Optimising a nanobody against an archaeal MoaD/ThiS family protein

The target is a MoaD/ThiS family protein from Archaea, a family of small sulfur carriers with a ubiquitin-like fold. Its sequence, or that of one domain of it, is: MQARIVLKMPSGETRELIVKEYGKTIEDILVENNIAPDSVVILKDGKPIPVTEKINDGDSIIAIVAFSGG
The binder is a nanobody of 123 residues, which begins as: QVQLQESGGGLVQPGGSLRLSCAASGDISRALVLGWYRQAPGHQRELVAVKRVAQPDRYTESVKGRFTISRDNARKMVYLQMNSLKPEDTAVYYCNAMILRIVDGEPDAENYWGQGTQVTVSS

Computed backbone of the complex, before any changes:
């Protein structure tokens, strides 16, 4: 399995998180990488989705970091 | 292309209430984040309360149970009801909207800020 989460930081900088493990939610990956799930807005295919959604193989997810706390 | 105007600030006694309003000059129905920040002298601007698309409202810990954020999309308004006010709530309160925008096929976000409204809670 491989998916990616592209983080867009408040500074305008981007980070890429690669997900290889099965069964993870977006929230799980954010927590594992010290990103507060409450501080991001998640977009998939241009649509906002909750951080509790499971990540599927081949997903490309945009996480816009809204707050600098994390 | 969004302008935000805060109102409703003022001087209030401890334990009192105020309701802040933020009027938008553009469409905020697609805002990813709408809310309120505050800044006291000598401090960094901090989150107070925000509405987020597809997620619950978020409050900083010190205001939970006392402040309530709400919105009216038809009137392009966002509100902050502040109850049980304390001297520590004294600050300039700013309205913020983070709007989704597609730039060259890539999703991006633009932040808009109001000019701020002063809230003073006298001790």
């Amino acid at each position: 399995m491989q998916a990616r989460i592209v983080l867009k930081m408040p500074s305008g900088e981007t980070r890429e998180l690669i997900v290889k493990e099965y069964g993870k939610t977006i929230e799980d990956i954010l927590v594992e990488n010290n990103i507060a799930p409450d501080s991001v807005v998640i977009l998939k295919d241009g649509k906002p989705i909750p951080v509790t959604e499971k990540i599927n193989d081949g997903d490309s997810i945009i996480a816009i970091v809204a707050f600098s706390g994390g | 292309q969004v302008q935000l105007q805060e109102s409703g600030g003022g001087l209030v006694q401890p334990g009192g209430s105020l309701r802040l309003s933020c009027a938008a000059s553009g469409d905020i129905s697609r805002a990813l984040v709408l809310g309120w920040y505050r800044q006291a002298p000598g401090h960094q601007r901090e989150l107070v309360a925000v509405k987020r698309v597809a997620q619950p409202d978020r409050y900083t810990e010190s205001v939970k149970g006392r402040f309530t954020i709400s919105r009216d999309n038809a009137r392009k308004m966002v509100y902050l009801q502040m109850n049980s006010l304390k001297p520590e709530d004294t600050a300039v309160y700013y309205c913020n909207a983070m709007i989704l925008r597609i730039v060259d096929g890539e999703p991006d976000a633009e932040n808009y800020w109001g000019q701020g409204t002063q809230v003073t809670v006298s001790s």

Both chains are numbered sequentially from the first residue shown. All structures and outcomes here are computed; no binding has been measured.

The starting nanobody sits on a largely nonpolar face of the target with charged residues at its margins. From CDR1, Leu32 packs on target Val41 and Val33 on target Phe67, which the framework residues Tyr37 and Leu47 also touch. In CDR2, Arg52 and Arg58 both engage target Asp38, Gln55 hydrogen-bonds to the backbone of target Val40, and Val53 and Ala54 lie against target Pro48. In CDR3, Met98 covers target Ile64 and Ala66, Pro107 meets target Ile62, Asp108 forms a salt bridge with target Lys8, and Ala109 packs on target Ile64. Each mutant below is built on the template, the best design so far, and replaces it only if binding is predicted to improve.

1. The first mutant carries Asp108Asn, in CDR3, and is predicted to leave binding about unchanged. Asp108 pairs its negative charge with target Lys8; the neutral Asn108 hardly touches that lysine. The salt bridge therefore probably contributes little in this setting. The template stays as it is.

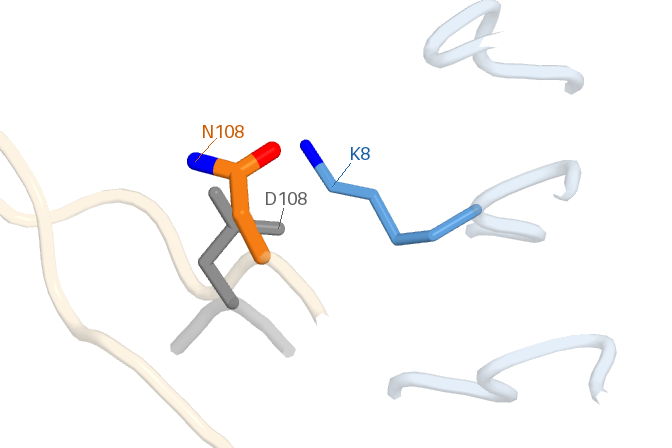
Close-up of Asp108Asn beside target Lys8, with the old side chain in gray, the new one in orange and the target residue in blue. The close-ups each come from a single predicted structure, whose polar contacts are dashed; the text goes by what most predictions agree on, which may be fewer bonds.

2. The next mutant makes a different change at the same position, Asp108Glu, and again no real change in affinity is expected. Glu108 keeps the negative charge on a longer side chain but holds no lasting contact with the target, while Leu100 of the binder newly packs on target Leu43. That nonpolar contact may offset the lost salt bridge. The template is retained.

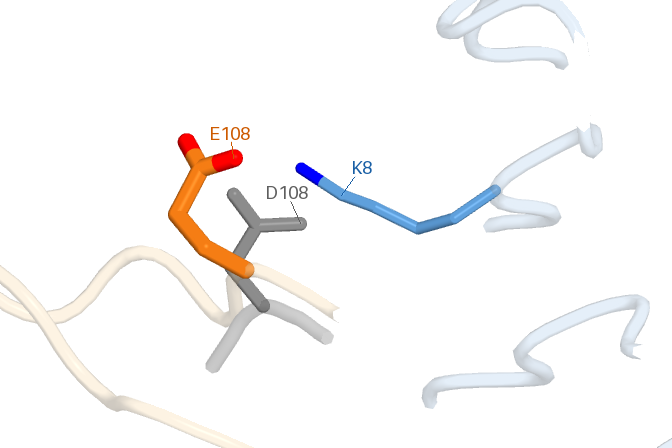
Close-up of Asp108Glu beside target Lys8.

3. This mutant combines Gln55Gly in CDR2 with Glu106Arg in CDR3, and is predicted to impair binding. Gln55 hydrogen-bonds to the backbone of target Val40, and glycine has no side chain with which to do so. Glu106 has no steady contact to lose. The missing hydrogen bond is a plausible cause, but the edits are not separated, and the modelled pose is too uncertain to show new contacts. Neither edit is kept.

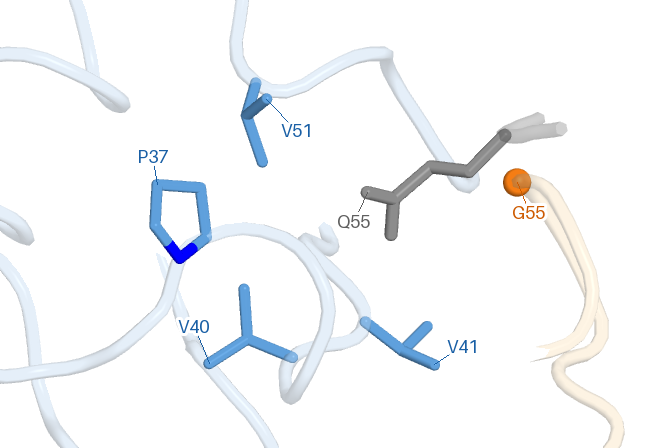
Close-up of Gln55Gly, with target residues Pro37, Val40, Val41 and Val51.

4. Val50Ile, in CDR2, is joined here to Asp108Arg, in CDR3; together they are expected to reduce affinity. Val50 only grazes target Phe67, whereas Asp108 pairs with target Lys8. Arginine would set a positive charge near that lysine, so repulsion may contribute, although the share of each edit is unknown and the new pose cannot be trusted in detail. The template is unchanged.

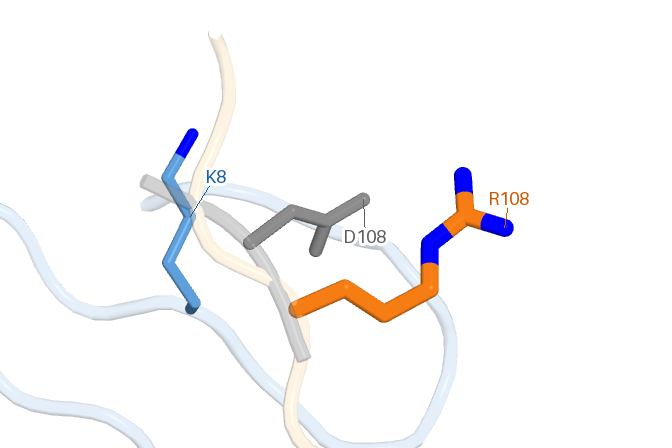
Close-up of Asp108Arg beside target Lys8.

5. Two neighbouring CDR3 residues change in this mutant, Pro107Thr and Asp108Asn, and binding is predicted to stay about level. Thr107 still packs on target Ile62, as Pro107 does, and its backbone adds a hydrogen bond to target Lys8. Asn108 replaces the salt bridge to that lysine with a hydrogen bond. Arg58 gains a hydrogen bond to target Ser39, while Tyr37 leaves target Phe67. These gains and losses may roughly cancel. The template carries on without either edit.

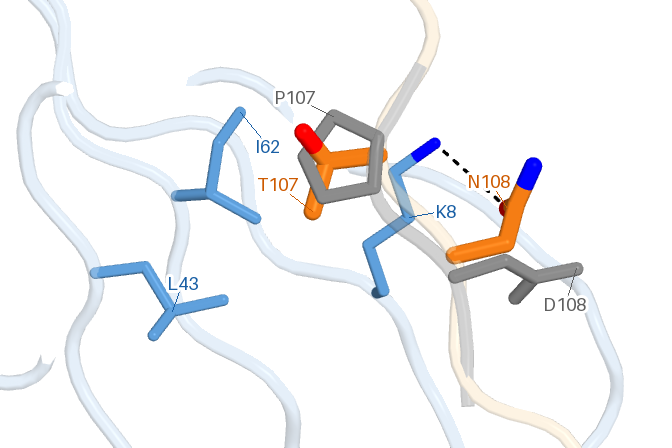
Close-up of Pro107Thr and Asp108Asn, with target residues Lys8, Leu43 and Ile62.

6. Val50Lys, in CDR2, and Pro107Leu, in CDR3, make up the next mutant, which is expected to reduce affinity. Val50 lies at the edge of target Phe67, and Pro107 packs on target Ile62. A charged lysine is a poor match for an aromatic, nonpolar neighbourhood, which may be part of the reason. With no reliable model of the new interface, the effect of Leu107 cannot be judged. Both edits are dropped.

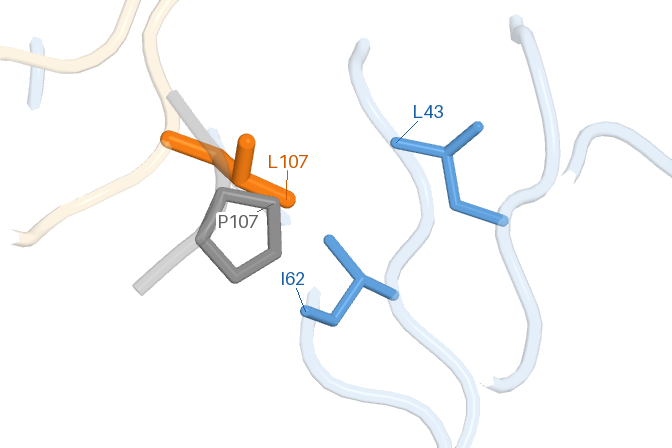
Close-up of Pro107Leu, with target residues Leu43 and Ile62.

7. In CDR2, Arg52Leu and Gln55Val are made together, and the pair is predicted to impair binding. Arg52 forms a salt bridge with target Asp38 and hydrogen-bonds to its backbone; Gln55 does the latter with target Val40. Neither nonpolar replacement can make such polar contacts, a likely handicap, though the prediction does not settle where the new side chains lie or which edit costs more. The template is kept.

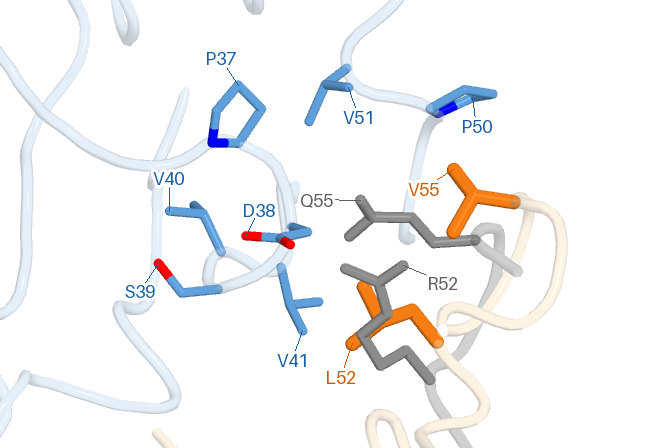
Close-up of Arg52Leu and Gln55Val, with target residues Pro37, Asp38, Ser39, Val40, Val41, Pro50 and Val51.

8. The same two positions take aromatic residues in this mutant, Arg52Tyr and Gln55Trp, and the result is an expected reduction in affinity. The polar contacts with target Asp38 and Val40 are again at stake. Two bulky rings may also be hard to fit, but the modelled complex is not dependable enough to confirm this. The pair is not carried forward.

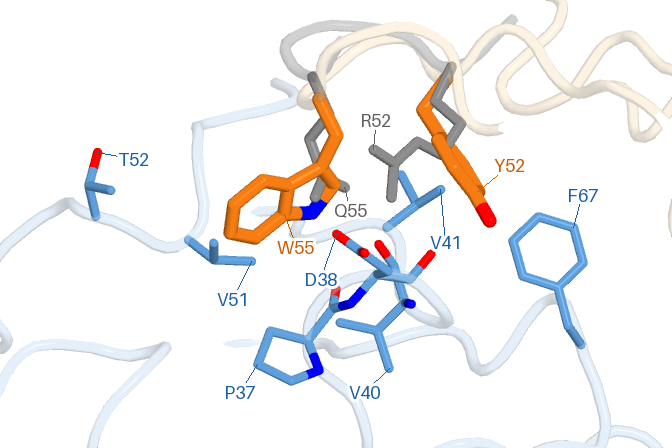
Close-up of Gln55Trp and Arg52Tyr, the mutant laid onto the earlier design's pose, with target residues Pro37, Asp38, Val40, Val41, Val51, Thr52 and Phe67.

9. Gln55Tyr, in CDR2, is paired with Asp108Leu, in CDR3, and this mutant too is predicted to impair binding. The first edit removes the glutamine that bonds to the backbone of target Val40; the second swaps the charged partner of target Lys8 for a nonpolar side chain. Loss of polar matching may explain the result, but the two effects cannot be divided, nor the new contacts read with confidence. The template holds.

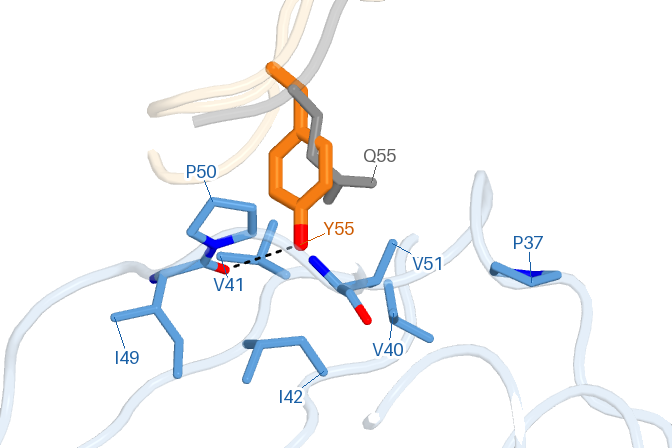
Close-up of Gln55Tyr, with target residues Pro37, Val40, Val41, Ile42, Ile49, Pro50 and Val51.

10. This mutant carries Gln55Phe and Arg58Leu, both in CDR2, and is expected to reduce affinity. Gln55 serves the backbone of target Val40, while Arg58 packs on target Asp38 and hydrogen-bonds to its backbone. Both replacements are nonpolar, so the loss of hydrogen bonding is a reasonable explanation, shared between them in unknown proportion. No trustworthy new pose is available. Neither edit is retained.

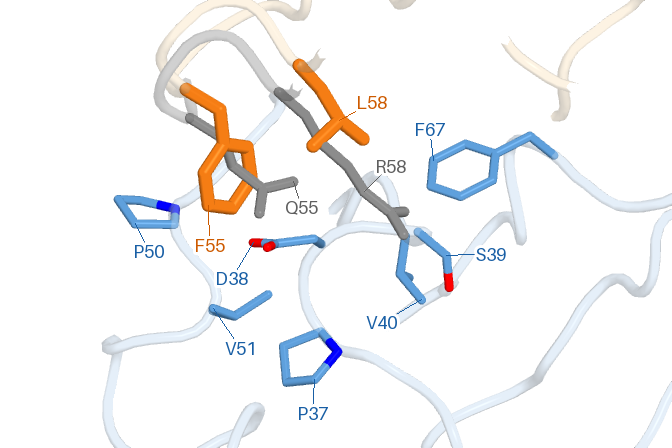
Close-up of Gln55Phe and Arg58Leu, with target residues Pro37, Asp38, Ser39, Val40, Pro50, Val51 and Phe67.

11. Here a single CDR2 edit, Arg52Met, is predicted to improve binding by a large margin. Arg52 gives up its salt bridge and hydrogen bond at target Asp38, and Met52 packs instead on target Ser39 and Phe67. Arg58 now forms the salt bridge with Asp38, Gln55 adds a hydrogen bond to the backbone of target Pro37, and Val53 reaches target Val41. A nonpolar side chain probably suits Phe67 better, while Arg58 still answers the acid. Arg52Met enters the template.

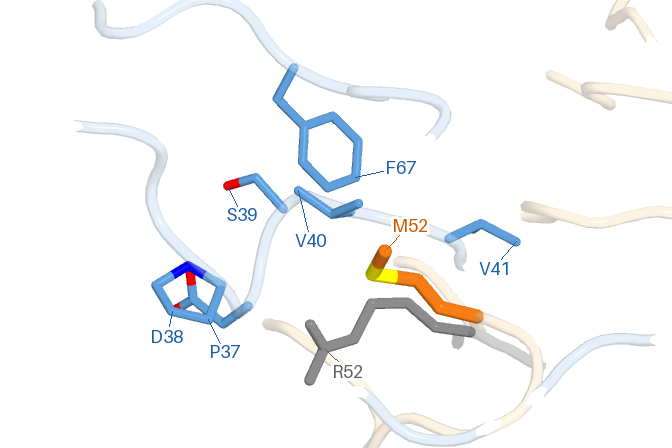
Close-up of Arg52Met, with target residues Pro37, Asp38, Ser39, Val40, Val41 and Phe67.

12. Leu32Tyr, in CDR1, is the next edit, and it is expected to reduce affinity severely. This is not obvious from its own contacts: Tyr32 keeps target Val41, adds Leu43 and Ile64, and hydrogen-bonds to the backbone of target Gly46. Around it, however, Val33 leaves target Phe67, Val53 leaves Val41 and Ala54 leaves Ile49. The larger ring may disturb its neighbours, but the contacts do not account for so large a loss. Leu32 stays in the template.

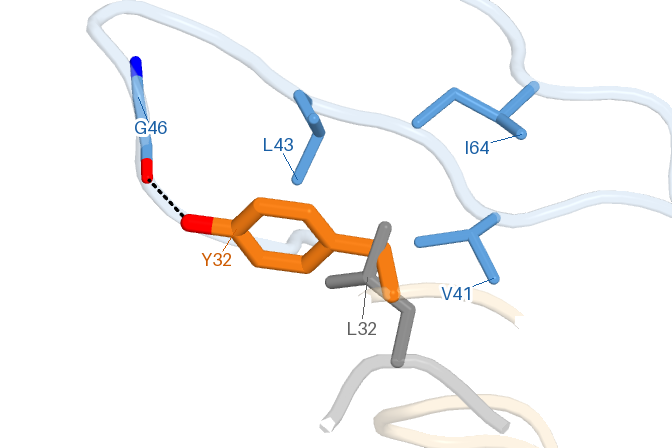
Close-up of Leu32Tyr, with target residues Val41, Leu43, Gly46 and Ile64.

13. Pro107Asn, in CDR3, is tested alone and is predicted to impair binding. Pro107 packs on target Ile62; Asn107 makes only slight contact there and with target Gly46. Leu32 gains target Leu43 and Tyr37 a hydrogen bond to the backbone of target Ala66, but Arg58 loses its hydrogen bond to the backbone of target Asp38. A polar side chain is probably a weaker partner for Ile62. The edit is set aside.

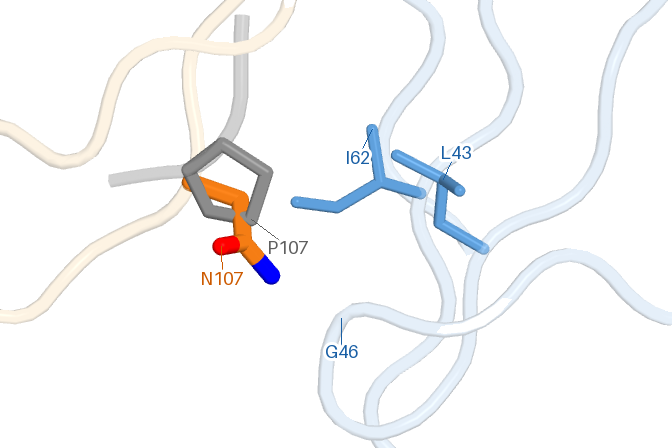
Close-up of Pro107Asn, with target residues Leu43, Gly46 and Ile62.

14. Pro107Asn returns, now with Met98Phe, also in CDR3, and the double mutant is expected to enhance affinity. Met98 packs on target Ile64 and Ala66; Phe98 keeps Ile64 and spreads onto target Met9 and Pro10. Asn107 now rests on target Gly46. Since Pro107Asn alone is unfavourable on this same template, the gain depends on Met98Phe, perhaps through the broader nonpolar surface of its ring. Both edits join the template.

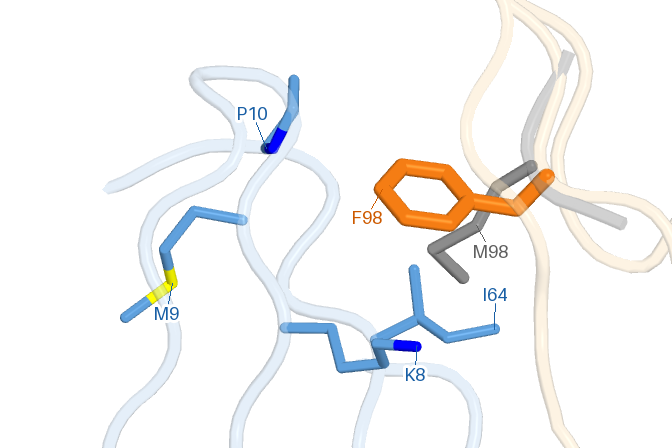
Close-up of Met98Phe, the old binder laid onto the new pose, with target residues Lys8, Met9, Pro10 and Ile64.

15. Leu32Tyr is also tried again, this time with Asp57Glu in CDR2, and the mutant is predicted to improve binding. Leu32 now packs on target Leu43 and Ile64; Tyr32 keeps both and adds target Gly46, including a hydrogen bond to its backbone. Asn107 gains a hydrogen bond to the backbone of target Asp45. Residue 57 has no steady contact before or after. The added polar contacts may help, but they do not show why tyrosine fares so differently on this template, and the role of Glu57 is untested. Both edits are carried forward.

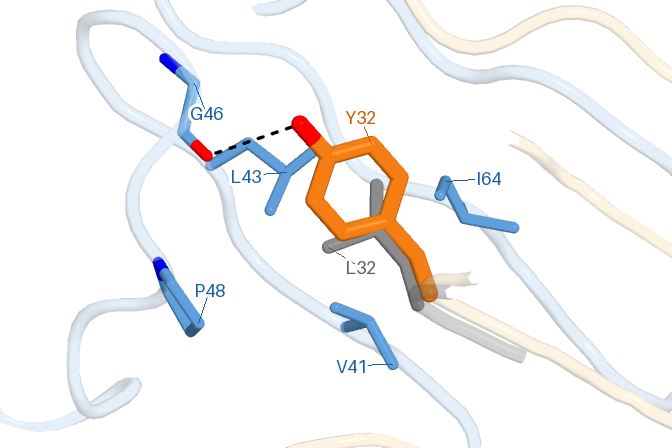
Close-up of Leu32Tyr, with target residues Val41, Leu43, Gly46, Pro48 and Ile64.

16. Tyr32Phe, in CDR1, and Val53Leu, in CDR2, are combined in this mutant, which is expected to reduce affinity strongly. Phe32 still packs on target Leu43 and Ile64 but, lacking the hydroxyl, loses the hydrogen bond to the backbone of target Gly46. Leu53 keeps target Pro48 and loses Val41, and Gln55 drops its hydrogen bond to the backbone of target Pro37. Lost polar contacts probably matter, though the blame cannot be assigned to one edit. The template remains.

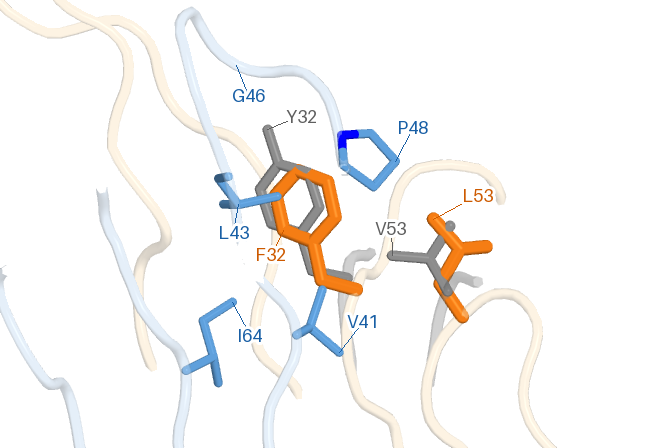
Close-up of Tyr32Phe and Val53Leu, with target residues Val41, Leu43, Gly46, Pro48 and Ile64.

17. Arg101Ile and Ala109Val, both in CDR3, form this mutant, and affinity is expected to hold about steady. Residue 101 has no steady contact in either form. Ala109 packs on target Ile64 and hydrogen-bonds to target Lys8 through its backbone; Val109 loses that bond but packs on target Ile62 as well as Ile64. The extra nonpolar contact may compensate for the lost bond. Neither edit is adopted.

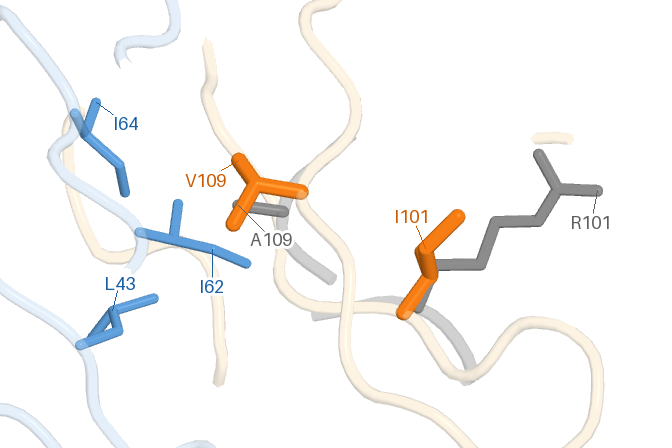
Close-up of Ala109Val and Arg101Ile, with target residues Leu43, Ile62 and Ile64.

The best design overall is therefore the template from mutant 15, which carries Leu32Tyr, Arg52Met, Asp57Glu, Met98Phe and Pro107Asn and is predicted to bind far better than the starting nanobody: QVQLQESGGGLVQPGGSLRLSCAASGDISRAYVLGWYRQAPGHQRELVAVKMVAQPERYTESVKGRFTISRDNARKMVYLQMNSLKPEDTAVYYCNAFILRIVDGENDAENYWGQGTQVTVSS

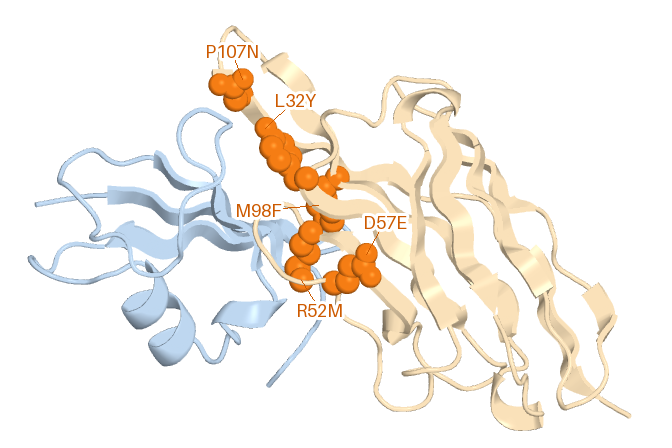
The whole final complex, with the target in pale blue, the binder in pale orange and the side chains that differ from the start as orange spheres.

What this target wants from a binder, as far as the predictions go, is a nonpolar core with a few well-placed polar contacts. At binder position 52 they favor methionine, which in the final model covers target Val41, Ala66 and Phe67; leucine and tyrosine fail there only alongside changes at Gln55, so they are not excluded. At position 98 they favor phenylalanine, packed against target Met9, Pro10 and Ile64. Arg58 is best kept as the partner of target Asp38, and Gln55 for its hydrogen bonds to the backbone of target Pro37 and Val40: every replacement of Gln55 is unfavourable, though each comes with a second edit.

Two positions depend on their surroundings. Tyrosine at 32 is favored only in the later template, where it reaches the backbone of target Gly46, and asparagine at 107 only together with Phe98. Position 108 tolerates asparagine or glutamate in place of aspartate, so the salt bridge with target Lys8 seems optional; arginine and leucine there appear only in unfavourable pairs. The predictions also advise caution with lysine at position 50, near target Phe67, and with altering Tyr32 and Val53 together.